# Shaping a minibinder against a winged helix-turn-helix protein

The target is a winged helix-turn-helix domain-containing protein from Bacillota, possibly a single domain of it: MTINIMKKVVEVNGKEVQFTKKEYEIIELLATHPKQVFSKEQIFEMLWGLDSESTINTITEHIRRIRGKFSSRHFKFDFIKTVWGIGYKWQ

Our starting design is a 91-residue minibinder: SVDDMTEEEQKAFLRDQFEENPLLFGLFLAIVSSASADVRVAAAKRLLIELRKAAEYDGILEGDPDDQDWREFMAKKRILKRFLRKAKREQ

The two are predicted to dock like this:
């Protein structure tokens, strides 16, 4: 899997996988800090901002959509790990 | 499924699930390592409470039952209830 930061795309076996802007931003954040656990609050503050009308629950929804897109491409490996009660990390 | 796992496989699964959350991991270690059945009962009861709190924080309880995090939550819950019942019999 390759993340092209200049194009803001994710490629798998040379094929682009389509993510929304926010989905890509989450992938980029986690993948560029692969040992760091980010809480939902941290992800929300960094990518949505404190004055957004969305809530931190939108993070859970976005993670599910990202995982669903990888699964629909027949990936067996889950690149995002849930660290229970804390947040998410890239793996 | 949980029914097909040996006790050692169940412990390994729980270790992987909890090892990055210090509170949950400490409770897990008490469940699997304490010589005191009273300690194992108390730790299992507390860990079930903390697991539910973590599931609420992660947005799992209202999620899609086909979701990986939901399936893992249900597996953790079932295994912890088994360890709780075992520890209670040893009191």
């Amino acid at each position: 899997m390759t993340i092209n930061i200049m194009k803001k795309v994710v490629e798998v076996n040379g094929k682009e996988v389509q993510f929304t802007k926010k989905e890509y931003e989450i992938i980029e954040l986690l993948a560029t800090h692969p040992k760091q656990v980010f809480s939902k609050e941290q992800i929300f503050e960094m990518l949505w901002g404190l004055d957004s009308e969305s809530t931190i629950n939108t993070i859970t929804e976005h993670i599910r959509r990202i995982r669903g897109k990888f699964s629909s491409r027949h990936f067996k490996f889950d690149f995002i790990k849930t660290v229970w009660g804390i947040g998410y990390k890239w793996q | 499924s949980v029914d097909d796992m040996t006790e050692e496989e169940q412990k390994a699964f729980l270790r992987d699930q909890f090892e990055e959350n210090p509170l949950l991991f400490g409770l897990f270690l008490a469940i699997v390592s304490s010589a005191s059945a009273d300690v194992r009962v108390a730790a299992a009861k507390r860990l079930l409470i903390e697991l539910r709190k973590a599931a609420e924080y992660d947005g799992i309880l209202e999620g899609d039952p086909d979701d990986q995090d939901w399936r893992e939550f249900m597996a953790k819950k079932r295994i912890l209830k088994r360890f709780l019942r075992k520890a209670k019999r040893e009191q």

Every structure and every verdict on binding here comes from computation, with no experimental measurement behind it.

The site centers on the target's W84, a loop residue between two strands, with the binder's L24, A54, I60, D69, F73 and K76 gathered against it. To one side, the binder's D16 and E20 meet the target's lysines K81 and K89. Elsewhere, binder Y57 and D58 reach toward the target's helices, and binder D69 pairs with target R67. The starting design is our first running best.

## 1. Positions 20 and 22

We begin with E to S at position 20 and P to A at position 22, and predicted binding moves neither up nor down. In a binder loop, E20 forms salt bridges with target K81 and K89. Serine gives these up, but hydrogen-bonds to K89 and still rests on target V83. Binder P22 only grazes target I86, so there is little to lose there. We keep the starting design.

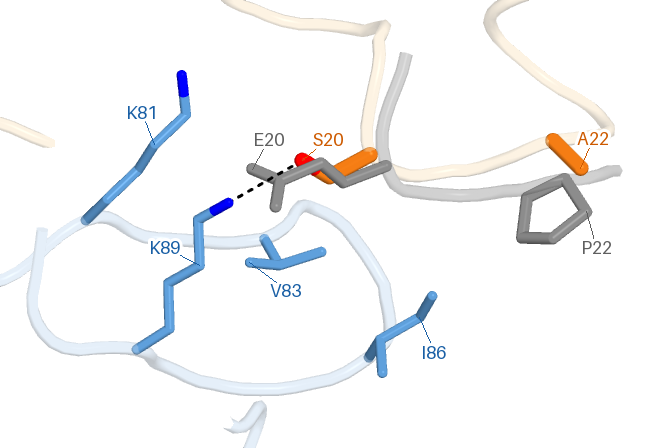
E to S at position 20 and P to A at position 22 near target K81, V83, I86 and K89, with old side chains gray, new ones orange and target residues blue. Dashes in these pictures mark polar contacts in a single prediction; the text goes by what most predictions agree on, which may be fewer bonds.

## 2. Positions 20, 54 and 63

With E to W at position 20, A to H at position 54 and G to E at position 63, predicted affinity decreases relative to the running best. No reliable complex emerges, so we have no new contacts to read. Binder A54, in helix 3, lies against target W84, where histidine might be crowded, but any of the substitutions could be responsible.

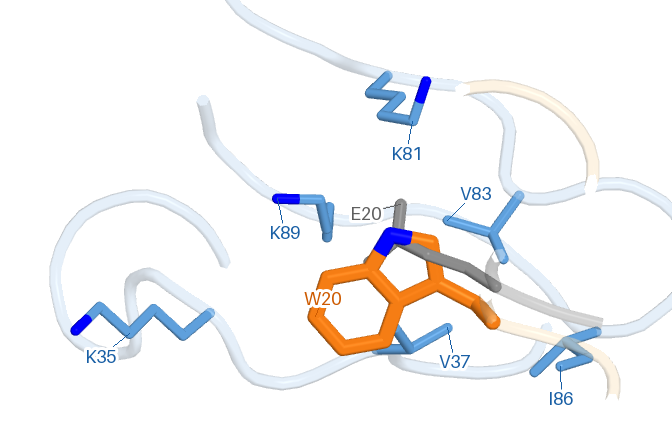
E to W at position 20, with target V37, K81, V83 and K89.

## 3. Positions 55 and 60

The variant with A to K at position 55 and I to L at position 60 shows essentially unchanged binding in the model. Leucine takes over isoleucine's packing on target W84, one hydrophobe for another, while lysine loses only a glancing contact with that ring. Neither is carried forward.

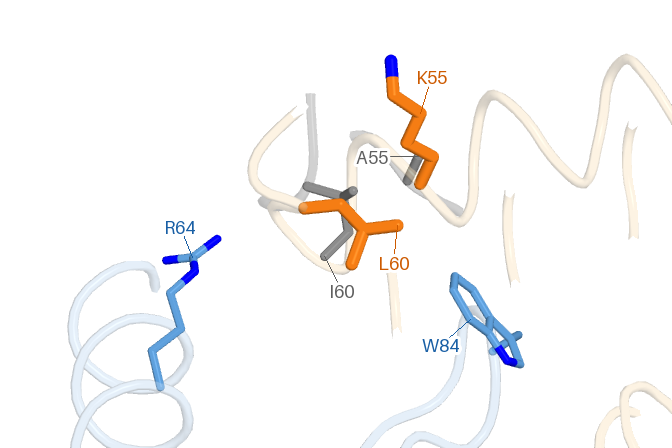
I to L at position 60 and A to K at position 55, with target R64 and W84.

## 4. Positions 20, 57 and 67

If you change E to N at position 20, Y to H at position 57 and D to S at position 67, predicted binding goes down. The binder's placement becomes uncertain. Its Y57, in helix 3, normally lies across target K40, E41, G85 and I86 and hydrogen-bonds to E41. A shorter histidine may not span that surface, though this variant cannot single it out.

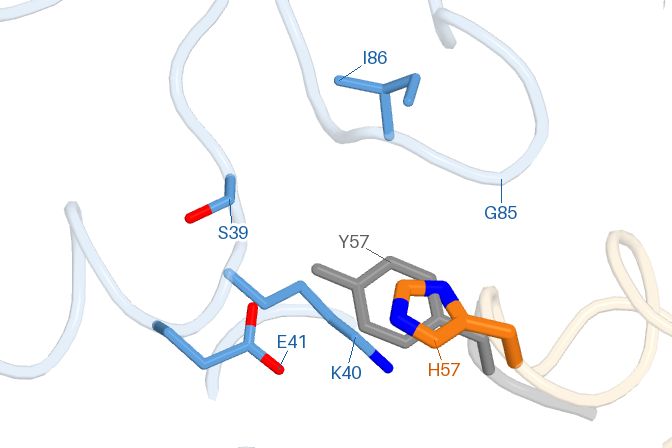
Y to H at position 57, with target K40, E41, G85 and I86.

## 5. Positions 16, 72 and 73

Given D to R at position 16, E to I at position 72 and F to L at position 73, computed binding drops. There is no dependable structure to inspect. Arginine puts a positive charge where binder helix 1 pairs with target K81, and leucine removes an aromatic partner of target W84. Either could plausibly hurt.

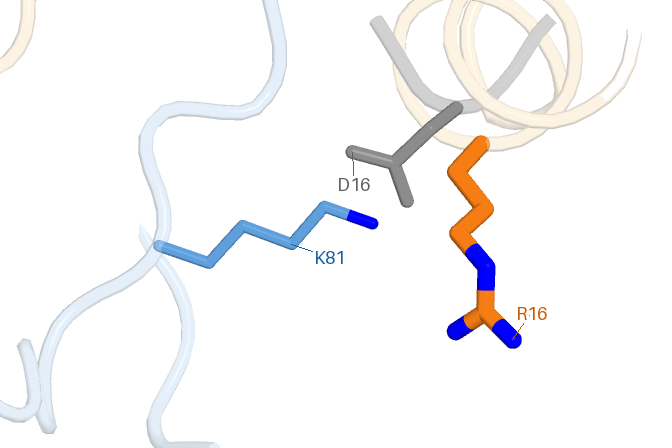
D to R at position 16, with target K81.

## 6. Positions 57, 68 and 69

Our calculations indicate that Y to R at position 57, Q to E at position 68 and D to Y at position 69 together disfavor complex formation. Again the binder finds no convincing position. The variant removes both the ring beside target K40 and the acid paired with target R67, so the blame stays shared.

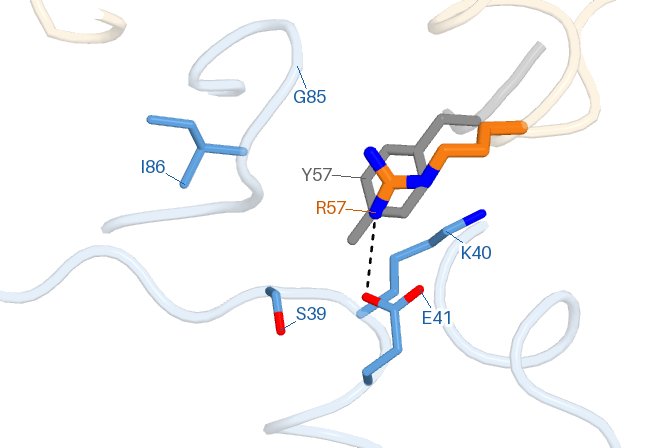
Y to R at position 57, with target K40, E41, G85 and I86.

## 7. Position 58

Take D to M at position 58 alone, and the predicted direction is sharply upward. In binder helix 3, aspartate hydrogen-bonds to the backbone of target G85. Methionine trades that bond for packing on target G85, G87 and Y88, while keeping the backbone hydrogen bond to target T60. Glycines leave room for a neighbor to come close, and a flexible nonpolar chain probably fills that space without the cost of burying a charge. This becomes the running best.

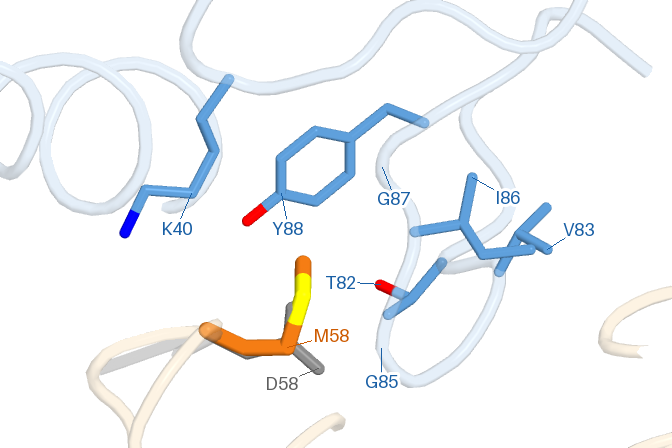
D to M at position 58, with target G85, G87 and Y88.

## 8. Position 69

Following D to Y at position 69, modelled affinity decreases. The aspartate, in binder helix 4, forms a salt bridge with target R67, hydrogen-bonds to T82 and touches W84. Tyrosine finds hydrogen bonds to target R67, D78 and the I80 backbone, but gives up the charge pair and the W84 contact. Binder D16 also lets go of target K81. The new contacts apparently cannot replace what a compact acid provides, so D69 stays.

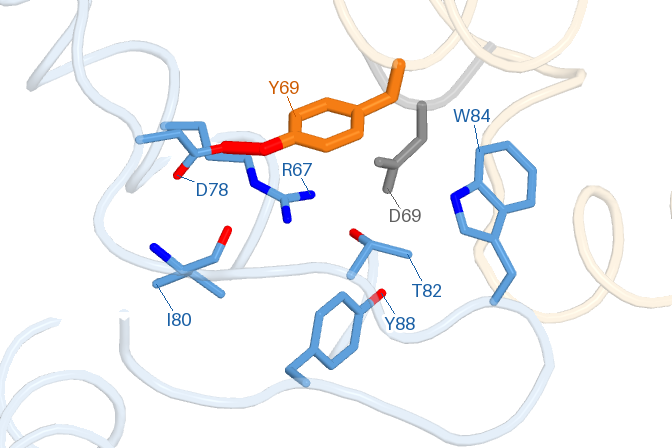
D to Y at position 69, with target R67, D78, I80, T82 and W84.

## 9. Position 58

The variant with M to W at position 58 shows far poorer predicted binding. The model cannot place it with confidence. Methionine fits against target G85, G87 and Y88, and a broad, rigid indole is probably too much for that space. We keep M58.

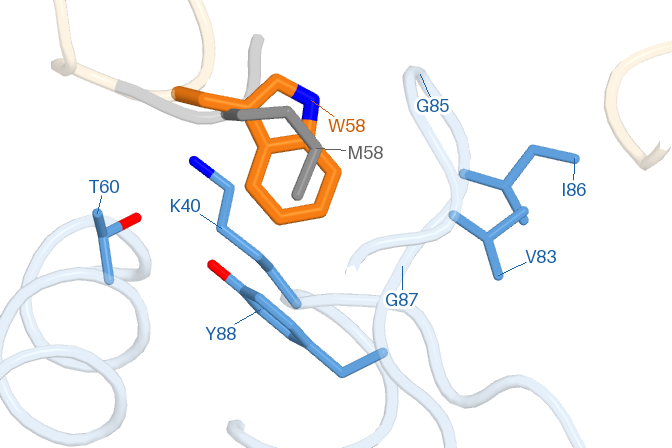
M to W at position 58, with target G85, G87 and Y88.

## 10. Position 20

If you change E to V at position 20, computed binding falls steeply. Valine still packs on target V83, but the salt bridges to target K81 and K89 disappear. Serine lost those too, without obvious cost, so charge is unlikely to be the whole story. Valine branches right next to the backbone, which may suit this binder loop poorly.

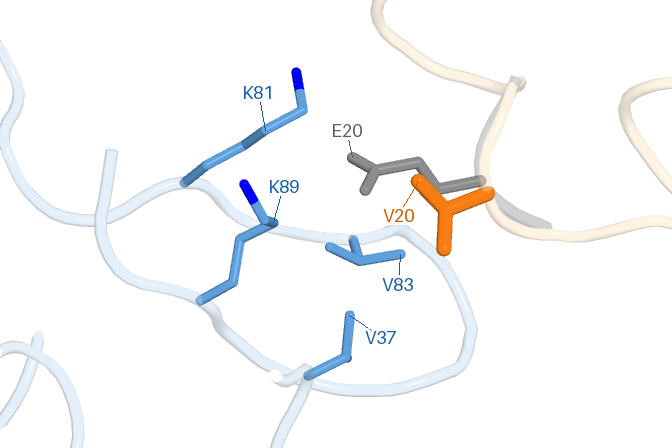
E to V at position 20, with target V37, K81, V83 and K89.

## 11. Positions 20 and 58

Given E to T at position 20 and M to Y at position 58, predicted binding drops a long way. No trustworthy arrangement appears. Threonine branches like valine, and tyrosine brings another ring to the space beside target G87. Both echo earlier losses, and we cannot separate them.

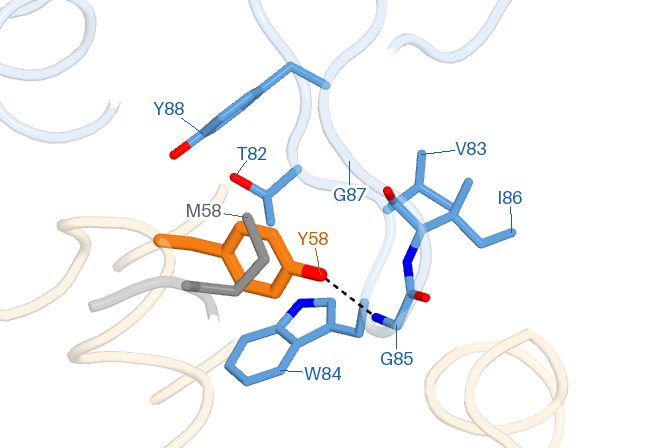
M to Y at position 58, with target W84, G85, G87 and Y88.

## 12. Positions 17, 19 and 76

By our calculations, Q to R at position 17, E to N at position 19 and K to R at position 76 strongly disfavor the complex. Binder R17 loses glutamine's hydrogen bond to target W84. Binder N19 still only brushes target K81, and binder R76 still leans on W84. The binder's L24 and D69 slip off that ring, and its D16 loses the K81 salt bridge. Making helix 1 more positive near a target lysine may contribute.

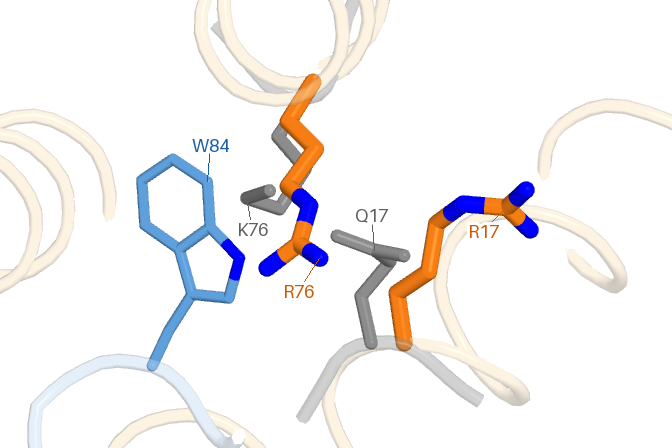
K to R at position 76 and Q to R at position 17, with target W84.

## 13. Positions 20 and 51

For E to Y at position 20 with L to Q at position 51, the prediction is level. Tyrosine gives up the salt bridges but spreads over target V83, W84 and I86, and hydrogen-bonds to the W84 backbone. Meanwhile, the binder loses its faint position 51 contact and its Q17 bond to W84, along with D16's hold on target K81. Gains and losses seem to cancel, and the running best stands.

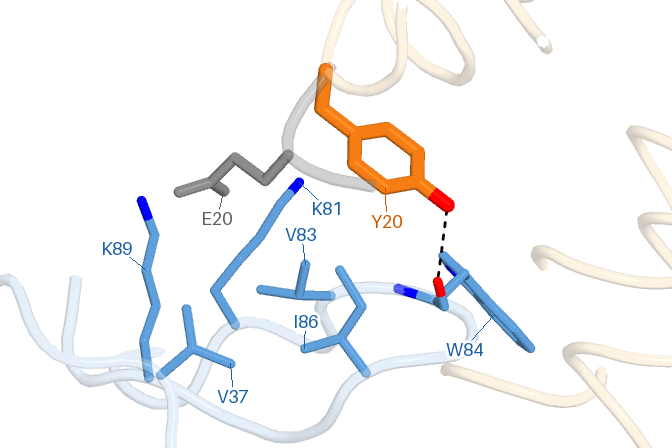
E to Y at position 20, with target K81, V83, W84, I86 and K89.

## 14. Positions 20 and 57

After E to I at position 20 and Y to E at position 57, expected affinity decreases greatly. The complex is too uncertain to read. Isoleucine is another side chain branched near the backbone, while glutamate replaces a well-packed ring with a negative charge beside target E41. Either may explain the result.

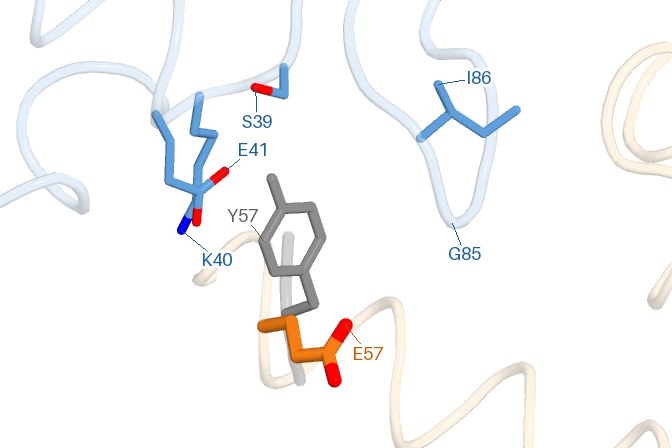
Y to E at position 57, with target K40, E41, G85 and I86.

## 15. Positions 72 and 73

The variant with E to Q at position 72 and F to Y at position 73 shows better predicted binding. Both sit in binder helix 4, where position 72 still skims target W84 and position 73 still packs against it. Binder M58 now reaches W84 as binder I60 withdraws. These modest shifts do not clearly explain the gain, and both substitutions enter the running best.

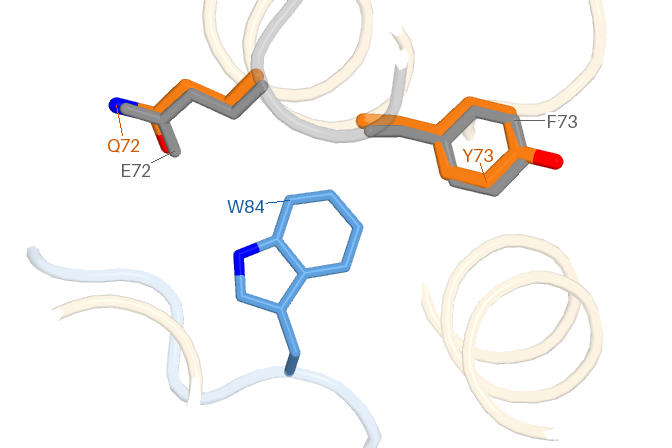
F to Y at position 73 and E to Q at position 72, with target W84.

## 16. Position 68

If you change Q to E at position 68, modelled binding goes down. In the running best, this helix 4 glutamine rests on target D78 and hydrogen-bonds to it. Glutamate makes no lasting contact. It has nearly the same shape, but cannot donate that bond and probably repels the aspartate. We keep Q68.

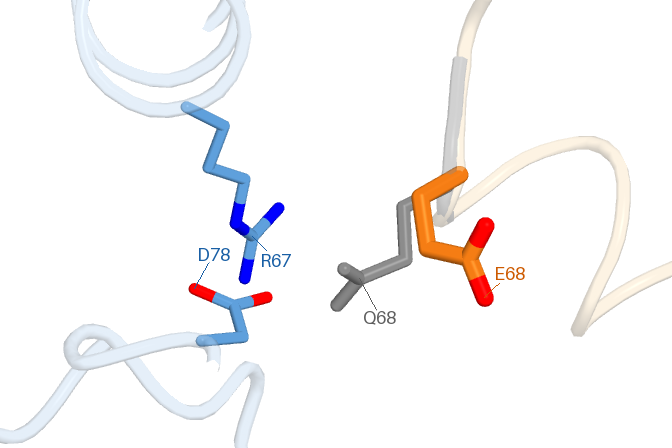
Q to E at position 68, with target R67 and D78.

## 17. Positions 20, 69 and 72

Given E to M at position 20, D to N at position 69 and Q to F at position 72, predicted binding drops heavily. No credible complex remains. Asparagine cannot form the salt bridge to target R67, which fits the earlier loss at position 69, but the other substitutions may matter too.

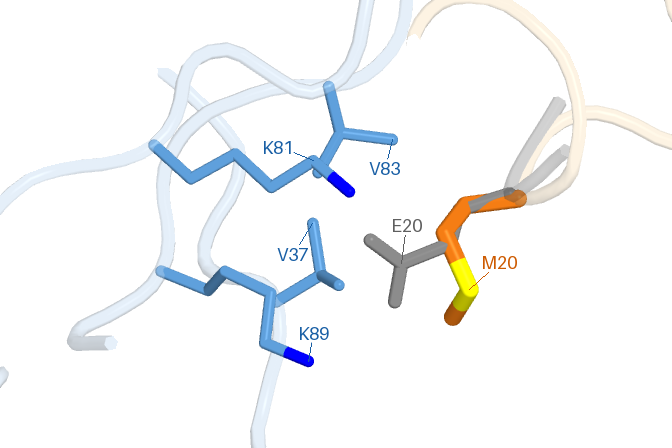
E to M at position 20, laid onto the earlier design's pose, with target V37, K81, V83 and K89.

## 18. Positions 20, 73 and 76

Our calculations indicate that E to N at position 20, Y to F at position 73 and K to L at position 76 favor complex formation. Asparagine trades the salt bridges for packing on target V37 as well as V83. Binder F73 and L76 both lie on target W84, and binder L51 joins them. A less polar surround may suit that indole, though no substitution earns the credit alone. All are carried into the running best.

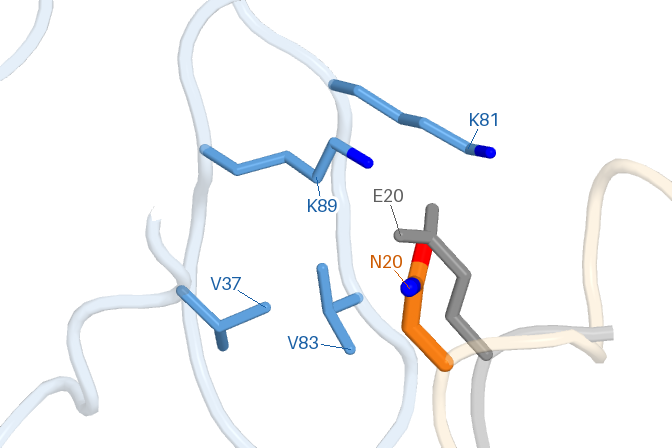
E to N at position 20, with target V37, K81, V83 and K89.

## 19. Positions 17 and 61

With Q to W at position 17 and L to Q at position 61, the predicted direction is downward. Tryptophan packs on target K81 and T82 but abandons the hydrogen bond to target W84. In its binder loop, Q61 hydrogen-bonds to target R64 where leucine packed. The salt bridge from binder E19 to K81 also goes. These exchanges appear unprofitable as a pair, and we keep neither.

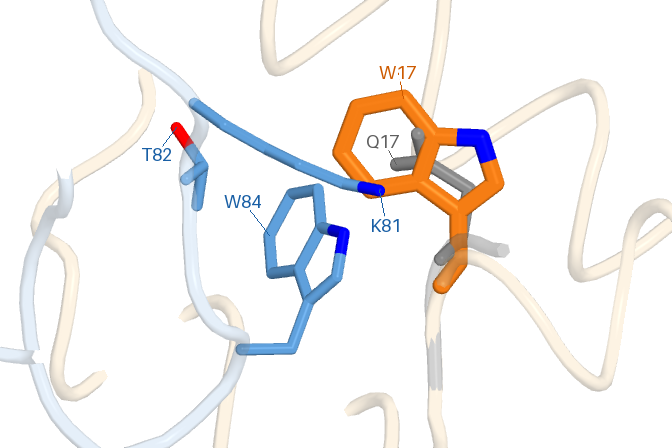
Q to W at position 17, with target K81, T82 and W84.

## The resulting design

The best design overall is variant 18: SVDDMTEEEQKAFLRDQFENNPLLFGLFLAIVSSASADVRVAAAKRLLIELRKAAEYMGILEGDPDDQDWRQFMALKRILKRFLRKAKREQ

It differs from the start by E to N at position 20, D to M at position 58, E to Q at position 72 and K to L at position 76, with position 73 back at phenylalanine. Its predicted binding is far better, and its interface is modelled with confidence.

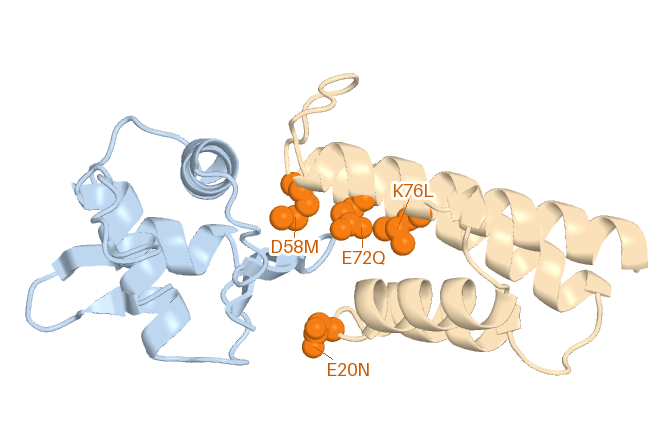
The whole final complex, with the target pale blue, the binder pale orange and side chains that differ from the start as orange spheres.

## What this target wants

The predictions favor enclosing target W84 with nonpolar side chains, here binder L51, A54, M58, F73 and L76, with a hydrogen bond from binder Q17. The clearest single gain is flexible methionine at binder position 58, against target G85, G87 and Y88. Beside it, they favor keeping binder Y57 across target K40, E41 and I86, although it is never replaced on its own.

Around that core, the predictions favor matched polar partners: binder D69 for target R67, binder D16 and E19 for target K81, and neutral glutamine at binder position 68, near target D78. Binder position 20 can do without its charge, with serine, tyrosine and asparagine each appearing in a level or improved variant.

The predictions argue against bulky rings at binder position 58, an acid at 68 and losing the acid at 69. They also disfavor valine at 20 and, less certainly, threonine or isoleucine there and added positive charge near target K81.